# Fitting an antibody Fv to a lipocalin-like domain from Persicobacter

How do you cover exposed hydrophobic side chains when they lie among carboxylates that are costly to strip of water? That is the problem on this lipocalin-like domain-containing protein from Persicobacter, where the site is a stretch of β-strands and adjoining loops with both kinds of chemistry.

Target sequence: MNPDGIWNYMEDFGYGKSFGTVEIKSANGIISGIFQLREESEGEAPFEVELKARGKIEDNHLKLQATDYKITKGDPEMDYQLDSWDGQIINDQLIVGEAEDAQGVLGIFTFKREKA

Starting Fv: VH: QVQLQQSDAELVKPGASVKISCKASGYIDIVDIIHWAKQKPEQGLEWIGYIFPYVNLGKYNEKFKGKATLTADKSSSTAYMQLNSLTSEDSAVYFCKRNTIGHWGQGTTLTVSS VL: DIQMTQSPASLSVSVGETVTITCRASENIGSSLAWYQQKQGKSPQLLVYASSKLADGVPSRFSGSGSGTQYSLKINSLQSEDFGSYYCQHTTTSPTTFGGGTRLEIK

Predicted complex (target, then binder):
Amino acid sequence: MNPDGIWNYMEDFGYGKSFGTVEIKSANGIISGIFQLREESEGEAPFEVELKARGKIEDNHLKLQATDYKITKGDPEMDYQLDSWDGQIINDQLIVGEAEDAQGVLGIFTFKREKA
Amino acid sequence: QVQLQQSDAELVKPGASVKISCKASGYIDIVDIIHWAKQKPEQGLEWIGYIFPYVNLGKYNEKFKGKATLTADKSSSTAYMQLNSLTSEDSAVYFCKRNTIGHWGQGTTLTVSS
Amino acid sequence: DIQMTQSPASLSVSVGETVTITCRASENIGSSLAWYQQKQGKSPQLLVYASSKLADGVPSRFSGSGSGTQYSLKINSLQSEDFGSYYCQHTTTSPTTFGGGTRLEIK
């Protein structure tokens, strides 16, 4: 499957959620992504973050590792922990899986394409 | 305030199969999962796996592959665990739990007796 | 797989004492640790999540701490309703394994 394009992102990590978009590009077996996310957690001010990630597809799994972040709305001095993603490709419209960071609880995420 | 209601206790013979249900009282979201765990008397909890109900996709502890099959029906907000080729080692209380840090069902006692 | 080593396996204590239960993870799990209390014949009940956050309705005599690979659950001024079993669980990646449990008994 070709993962390129814009995907809707949702994640639930128990005490909060994250949602937005992911733009995926692939070249020479290397996949890059740009996430534009809003995060909302219990008892904390919401913020927005842009993440850059790199990874690959292996055994029908999309595996991504965040490499950089930029707080685009909220406290620019925030120490944001970079995520990793392991998603199983369900079909051309849906990827589901686990996301984790060093401070968090196991997140459950989806990439879902906008209606074709 | 999601509540999980599990099916009633089962008494079965060795070699049989059993299907345990876990019904959520609320809406199942695209990001929800249902975990399953096993607890034998006077022993700890073992994680069996989880089901992604929205897409009916299970992930398993290697120890339980072939023993347990996880399924779900998102329209009824119900997850299922089938246990095959039952032996006395399968006698335990089985719990479901919504999400990684969520609410537990009340448990279903399985007794495998000849 | 991440292994969780919980100690002690059992503990006899009196009402009013302070108890500490520990868990060690075989690799760094950050803050991704939960603690549960289980009364005999009942399902586990969440006490602590994200290593140190108290679940709703849990008395303030319970506290969780730790990061990296070492974690503790502390019960100050133990009450009669606190006897039972306690489990830790890491919540980083699948499989989300449990510690072996601690049975807390009245002395």
């Amino acid at each position: 499957m070709n993962p390129d394009g814009i995907w809707n992102y949702m994640e639930d990590f128990g005490y909060g959620k994250s949602f937005g978009t992911v733009e995926i590009k692939s070249a020479n077996g290397i996949i890059s992504g740009i996430f534009q996310l809003r995060e909302e957690s219990e008892g904390e001010a919401p913020f927005e973050v842009e993440l850059k990630a790199r990874g690959k597809i292996e055994d029908n799994h999309l595996k991504l590792q965040a490499t950089d972040y930029k707080i685009t709305k909220g406290d620019p001095e925030m120490d944001y922990q970079l995520d990793s993603w392991d998603g199983q490709i369900i079909n051309d419209q849906l990827i589901v899986g686990e996301a984790e960071d060093a401070q968090g609880v196991l997140g459950i995420f989806t990439f879902k394409r906008e209606k074709a | 305030q999601v509540q999980l209601q599990q099916s009633d206790a089962e008494l079965v013979k060795p070699g049989a199969s059993v299907k345990i249900s876990c019904k959520a009282s609320g809406y199942i979201d695209i990001v929800d999962i249902i975990h399953w765990a096993k607890q034998k008397p006077e022993q700890g909890l073992e994680w069996i796996g989880y089901i992604f109900p929205y897409v009916n996709l299970g992930k398993y502890n290697e120890k339980f592959k072939g023993k347990a099959t996880l399924t779900a029906d998102k329209s009824s907000s119900t997850a299922y665990m089938q246990l095959n080729s039952l032996t006395s080692e399968d006698s335990a209380v089985y719990f479901c739990k919504r999400n990684t840090i969520g609410h537990w069902g009340q448990g279903t006692t399985l007794t495998v007796s000849s | 797989d991440i292994q969780m080593t919980q100690s002690p396996a059992s503990l006899s204590v009196s009402v009013g004492e302070t108890v500490t239960i520990t868990c060690r993870a075989s690799e760094n799990i950050g803050s991704s640790l939960a603690w549960y209390q289980q009364k005999q014949g009942k399902s586990p009940q969440l006490l602590v999540y994200a290593s140190s956050k108290l679940a709703d309705g849990v008395p303030s005599r319970f506290s969780g701490s730790g990061s990296g690979t070492q974690y503790s659950l502390k019960i100050n001024s133990l009450q009669s309703e606190d006897f039972g079993s306690y489990y830790c669980q890491h919540t980083t990646t699948s499989p989300t394994t449990f510690g072996g449990g601690t049975r807390l008994e009245i002395k």

However reasonable they look, the structures and binding effects here are all computed, not measured. Antibody residues carry a VH or VL label, and unlabelled residues belong to the target. Numbering is sequential along each chain. Each mutant is built on and compared with the incumbent, the best design so far.

## VH V31A and VL S31T

Predicted affinity is far lower with VH V31A and VL S31T. In the starting Fv, VH V31 in CDR-H1 nestles against M10, D12, I108 and F109, while VL S31 only grazes G104. The mutant cannot be placed reliably on the target. Lost valine packing is the likelier cause, although the substitutions are not separated.

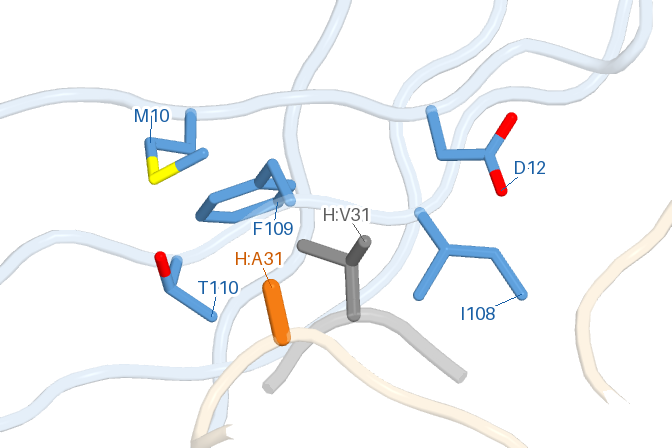
VH V31A near M10, D12, I108 and F109, with the old side chain gray, the new one orange and target residues blue. Dashes in these pictures mark polar contacts in a single prediction; the text follows the consensus of the predictions, so the two can differ.

## VL T92V

VL T92V leaves computed binding about level. Threonine and valine are similar in shape, and both merely brush E100 and L106 from CDR-L3, suggesting that the hydroxyl contributes little. The starting Fv stays.

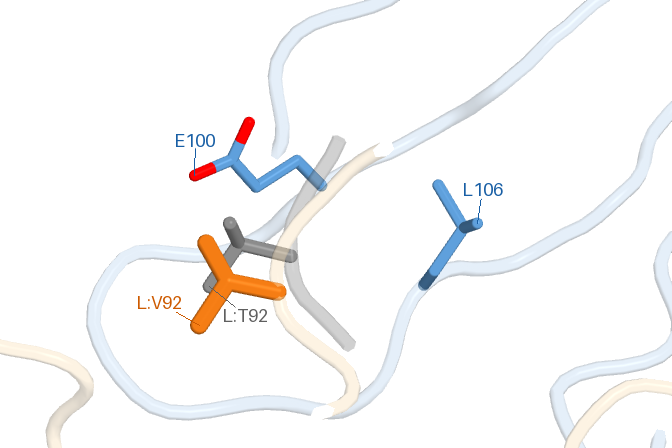
VL T92V beside target E100 and L106.

## VL S32G

With VL S32G, computed binding goes up, and the mutant becomes the incumbent. The CDR-L1 serine hydrogen-bonds to the G104 backbone, whereas glycine hardly reaches that residue. Losing a bond does not explain a gain, but perhaps glycine lets the loop settle more comfortably.

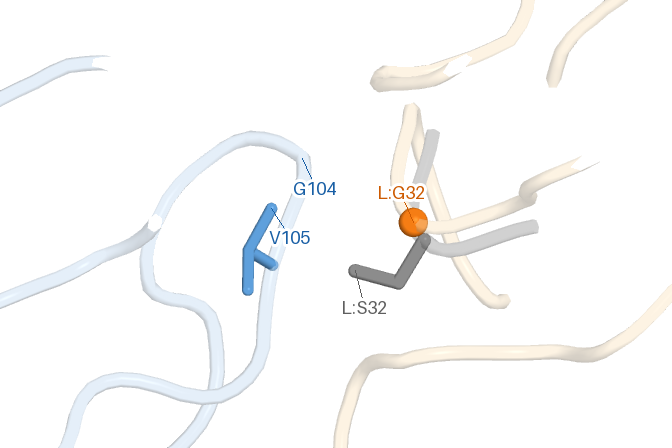
VL S32G next to target G104 and V105.

## VH F52S and VL G32T

Combining VH F52S with VL G32T sends computed binding sharply down, so neither is kept. VH F52 in CDR-H2 normally covers V96, G97 and I108, and the mutant yields no trustworthy complex. Serine would give up that aromatic cover, while threonine could crowd G104. Either or both may be responsible.

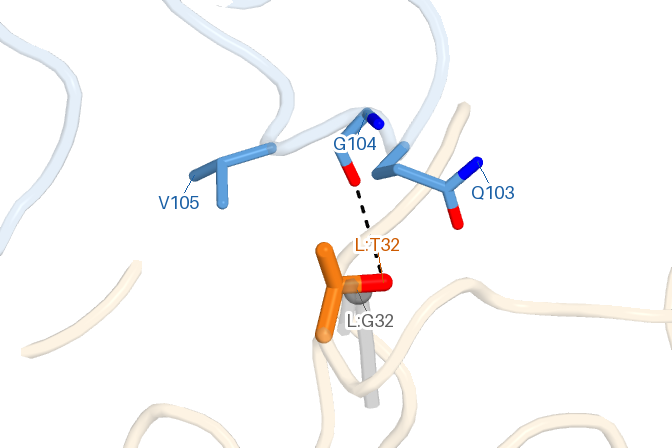
VL G32T with target Q103, G104 and V105.

## VH I30W

VH I30W alone makes predicted affinity much lower and is discarded. Tryptophan keeps the isoleucine's contacts with M10 and T110 and adds K112, but VH V31 loses D12 and F109, and VH F52 loses G97. The bulky indole seems to disturb how its neighbours sit.

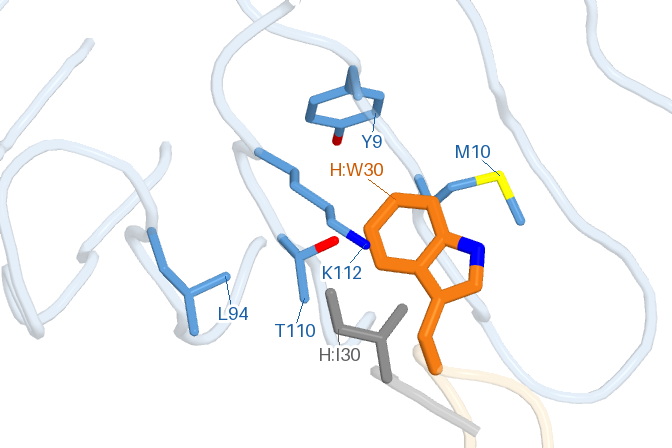
VH I30W among target M10, L94, T110 and K112.

## VH D29Y and VL A55K

Predicted affinity is higher with VH D29Y and VL A55K, and both carry forward. The aspartate only skims M10, and neither the alanine nor the two new side chains contact the target consistently, so contacts offer no explanation. Both substitutions make the Fv's net charge more positive, which may suit this acidic surface.

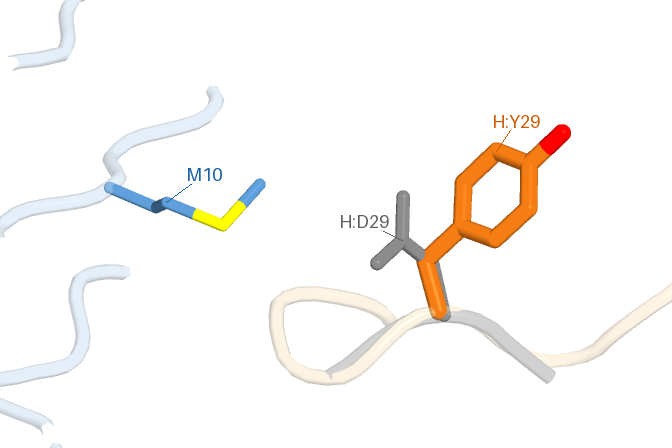
VH D29Y shown with target M10.

## VH I30L and VH I101L

The pair VH I30L and VH I101L raises computed binding and takes over as incumbent. VH L30 keeps T110 and exchanges M10 for L94 and K112. In CDR-H3, VH L101 keeps G14 and exchanges Y15 for V105. Moving a branch point without adding bulk may improve the fit, though neither leucine can claim the credit alone.

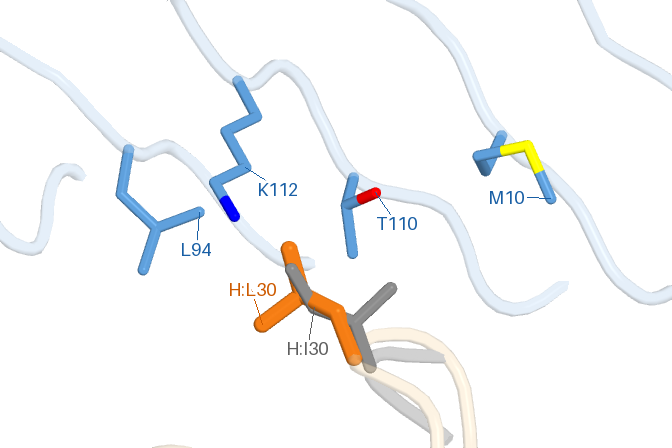
VH I30L among target M10, L94, T110 and K112.

## VL T91H and VL T92S

Computed binding goes up with VL T91H and VL T92S, which join the incumbent. VL H91 preserves the backbone-to-backbone hydrogen bond with L106, and VL S92 rests against G104, where threonine made only glancing contacts with E100 and L106. Meanwhile VH L30 gains V96, and VH V31 and VH Y50 gain I108, although CDR-H3 lets go of V105. The pair may help by reseating the Fv on the hydrophobic strands.

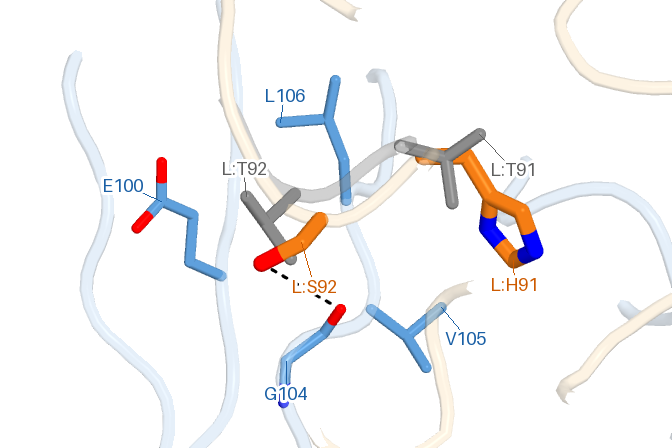
VL T91H and VL T92S alongside target E100, G104, V105 and L106.

## VL G30F and VL Y49A

For VL G30F with VL Y49A, predicted affinity is lower, and the incumbent stands. Phenylalanine adds packing against Q103 and G104, but alanine removes the framework tyrosine's contact with Y15 and its hydrogen bond to E42. VH L101 also loses Y15, and VL S92 loses G104. The cost could come from the missing ring, the added one or both.

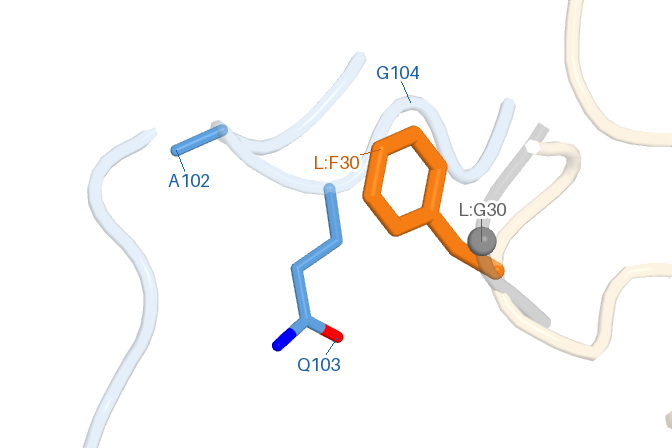
VL G30F by target A102, Q103 and G104.

## VL S31I and VL S94T

Predicted affinity hardly moves with VL S31I and VL S94T, so they are left behind. The backbone bond from VL position 31 to Q103 survives, as does the hydrogen bond from VL position 94 to E98. New packing on Q103, V105 and E98 may be offset by VH contacts lost at I90 and V96.

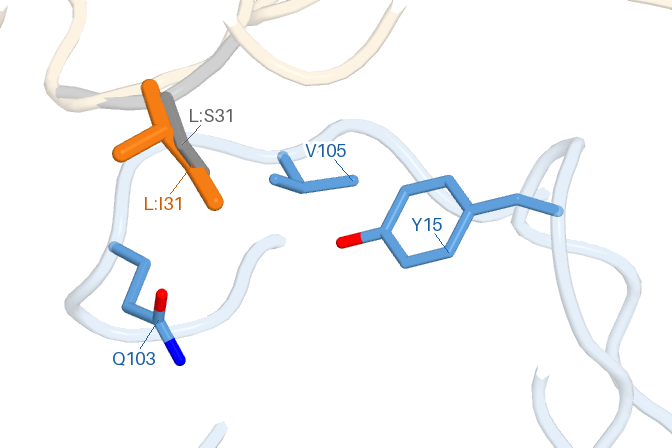
VL S31I near target Y15, Q103 and V105.

## VL Y49P and VL S92N

Together, VL Y49P and VL S92N leave computed binding essentially unchanged and are not adopted. Proline gives up Y15 and E42, while asparagine adds a hydrogen bond to the G104 backbone. Either that bond compensates, or the tyrosine matters less than its contacts suggest.

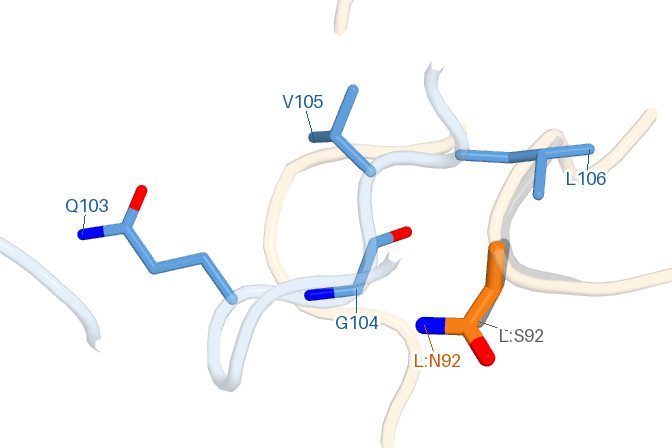
VL S92N beside target Q103, G104, V105 and L106.

## VH T100R and VL A50S

Computed binding drops steeply with VH T100R and VL A50S, and the incumbent remains. Arginine looks suited to an acidic target, yet it only grazes D12 and G14, much as threonine grazes G14 and I108. Serine keeps the alanine's contact with Y15. CDR-H3 gains hydrogen bonds to D12 and G14, but VH L30 loses L94 and V96, and VH V55 loses V96. The Fv apparently shifts, and the new polar bonds may not repay the lost hydrophobic packing.

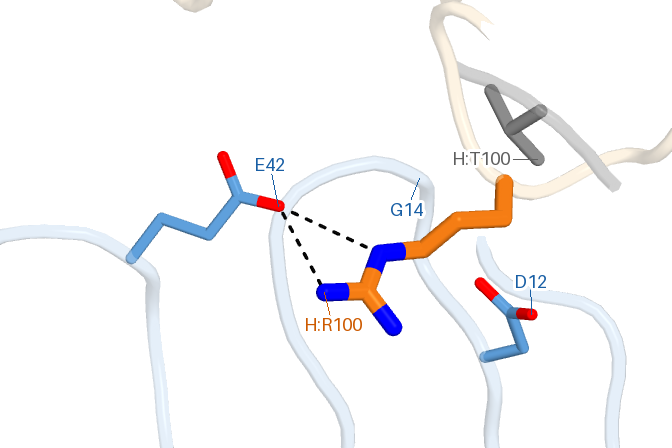
VH T100R near target D12, G14 and E42, with the old binder superimposed on the new pose.

## VH L57Y

VH L57Y lowers predicted affinity and is set aside. The CDR-H2 leucine touches both Q88 and I90, whereas tyrosine retains only Q88. VH L30 and VH V55 also come away from V96, suggesting that the larger, flat ring fits this spot less well.

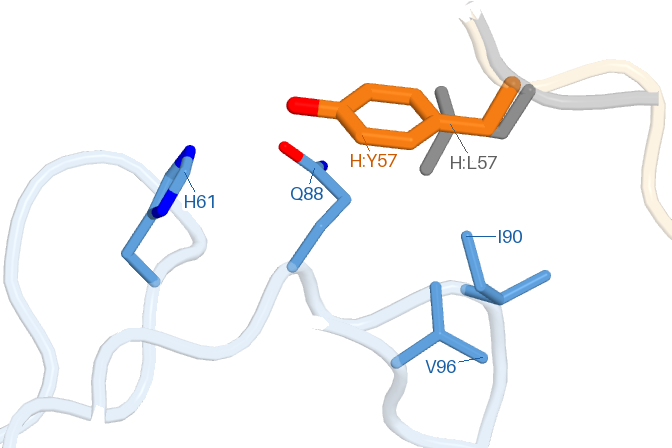
VH L57Y among target H61, Q88, I90 and V96.

## VL K53R and VL T93R

With VL K53R and VL T93R, computed binding holds about steady, and the incumbent is retained. In CDR-L2, VL R53 preserves the lysine's salt bridge to E44 while adding Y15 packing and a bond to the E42 backbone. VL R93 lies against E100 but loses the threonine's hydrogen bond to it. Extra positive charge is evidently no guarantee of a predicted gain.

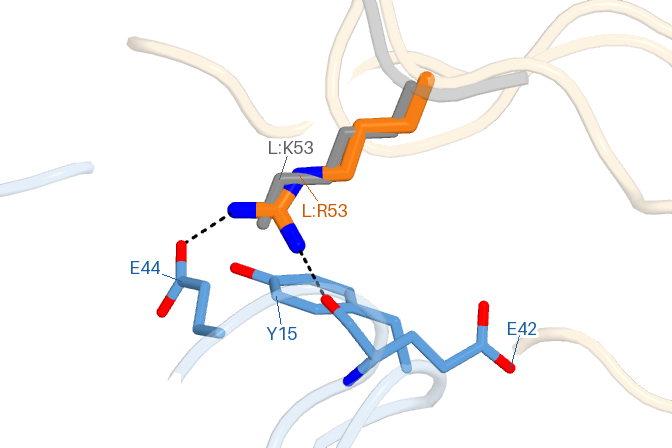
VL K53R with target Y15, E42 and E44.

## VH L57I and VL S94T

Predicted affinity is lower for VH L57I plus VL S94T, and neither carries forward. Isoleucine holds I90 but loses Q88, and VH V55 slips off I90. Threonine keeps the bond to E98 and adds packing there. VH D32 also approaches the like-charged D12. Since VL S94T appears in an earlier neutral pair, suspicion falls on the β-branched isoleucine, without proof.

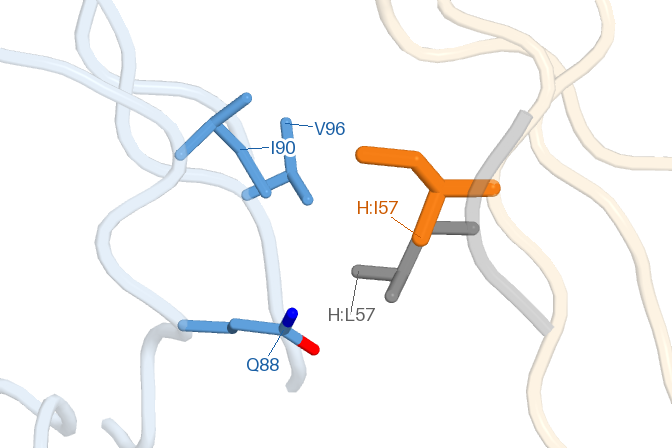
VH L57I next to target Q88, I90 and V96.

## VL K53R

On its own, VL K53R gives much the same predicted affinity and is not kept. The E44 salt bridge persists and Y15 packing is added, while VL T93 loses its bond to E100. Either basic residue appears to serve.

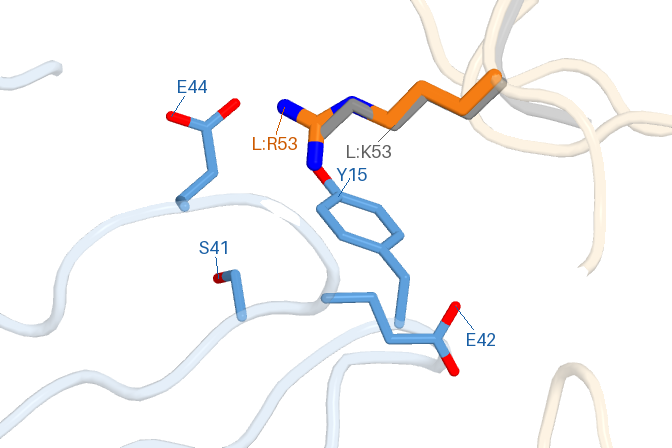
VL K53R beside target Y15, S41, E42 and E44.

## The resulting Fv and what the target wants

The best design carries VH D29Y, VH I30L and VH I101L, along with VL S32G, VL A55K, VL T91H and VL T92S. Its predicted affinity is far higher than the starting Fv's, and its interface is modelled with confidence.

Final Fv: VH: QVQLQQSDAELVKPGASVKISCKASGYIYLVDIIHWAKQKPEQGLEWIGYIFPYVNLGKYNEKFKGKATLTADKSSSTAYMQLNSLTSEDSAVYFCKRNTLGHWGQGTTLTVSS VL: DIQMTQSPASLSVSVGETVTITCRASENIGSGLAWYQQKQGKSPQLLVYASSKLKDGVPSRFSGSGSGTQYSLKINSLQSEDFGSYYCQHHSTSPTTFGGGTRLEIK

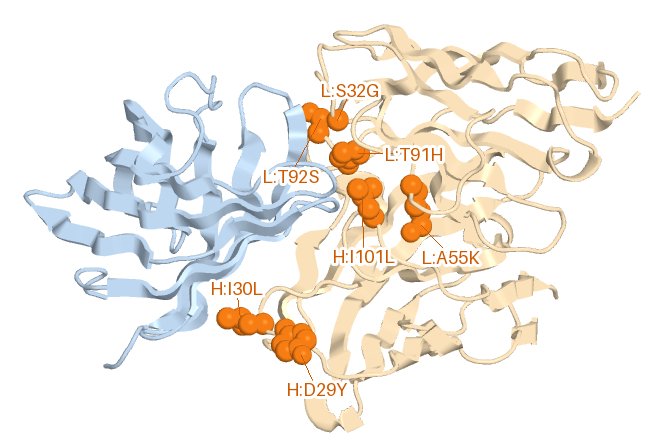
The whole final complex, with the target pale blue, the binder pale orange and side chains that differ from the start as orange spheres.

The predictions favor a closely fitted hydrophobic VH surface over M10, I90, L94, V96, I108 and T110. That means medium-sized aliphatics at VH L30, VH V31 and VH L57 and a ring at VH F52, supported by VH I33 and VH V55, although the evidence for VH V31 and VH F52 comes from paired substitutions. VH L101 covers G14 and Y15.

Around that patch, the favored design meets carboxylates with polar partners: VH Y50 and VL S94 at E98, VL T93 at E100, and lysine or arginine at VL position 53 for E44. Backbone bonds join VL S31 to Q103 and VL H91 to L106, and glycine is preferred at VL position 32.

The predictions argue against tryptophan at VH position 30 and tyrosine at VH position 57. Less certainly, they disfavor isoleucine at VH position 57, arginine at VH position 100, and shrinking VH V31 or VH F52. Added contacts at the rim bring no computed gain here when the packing around V96 loosens.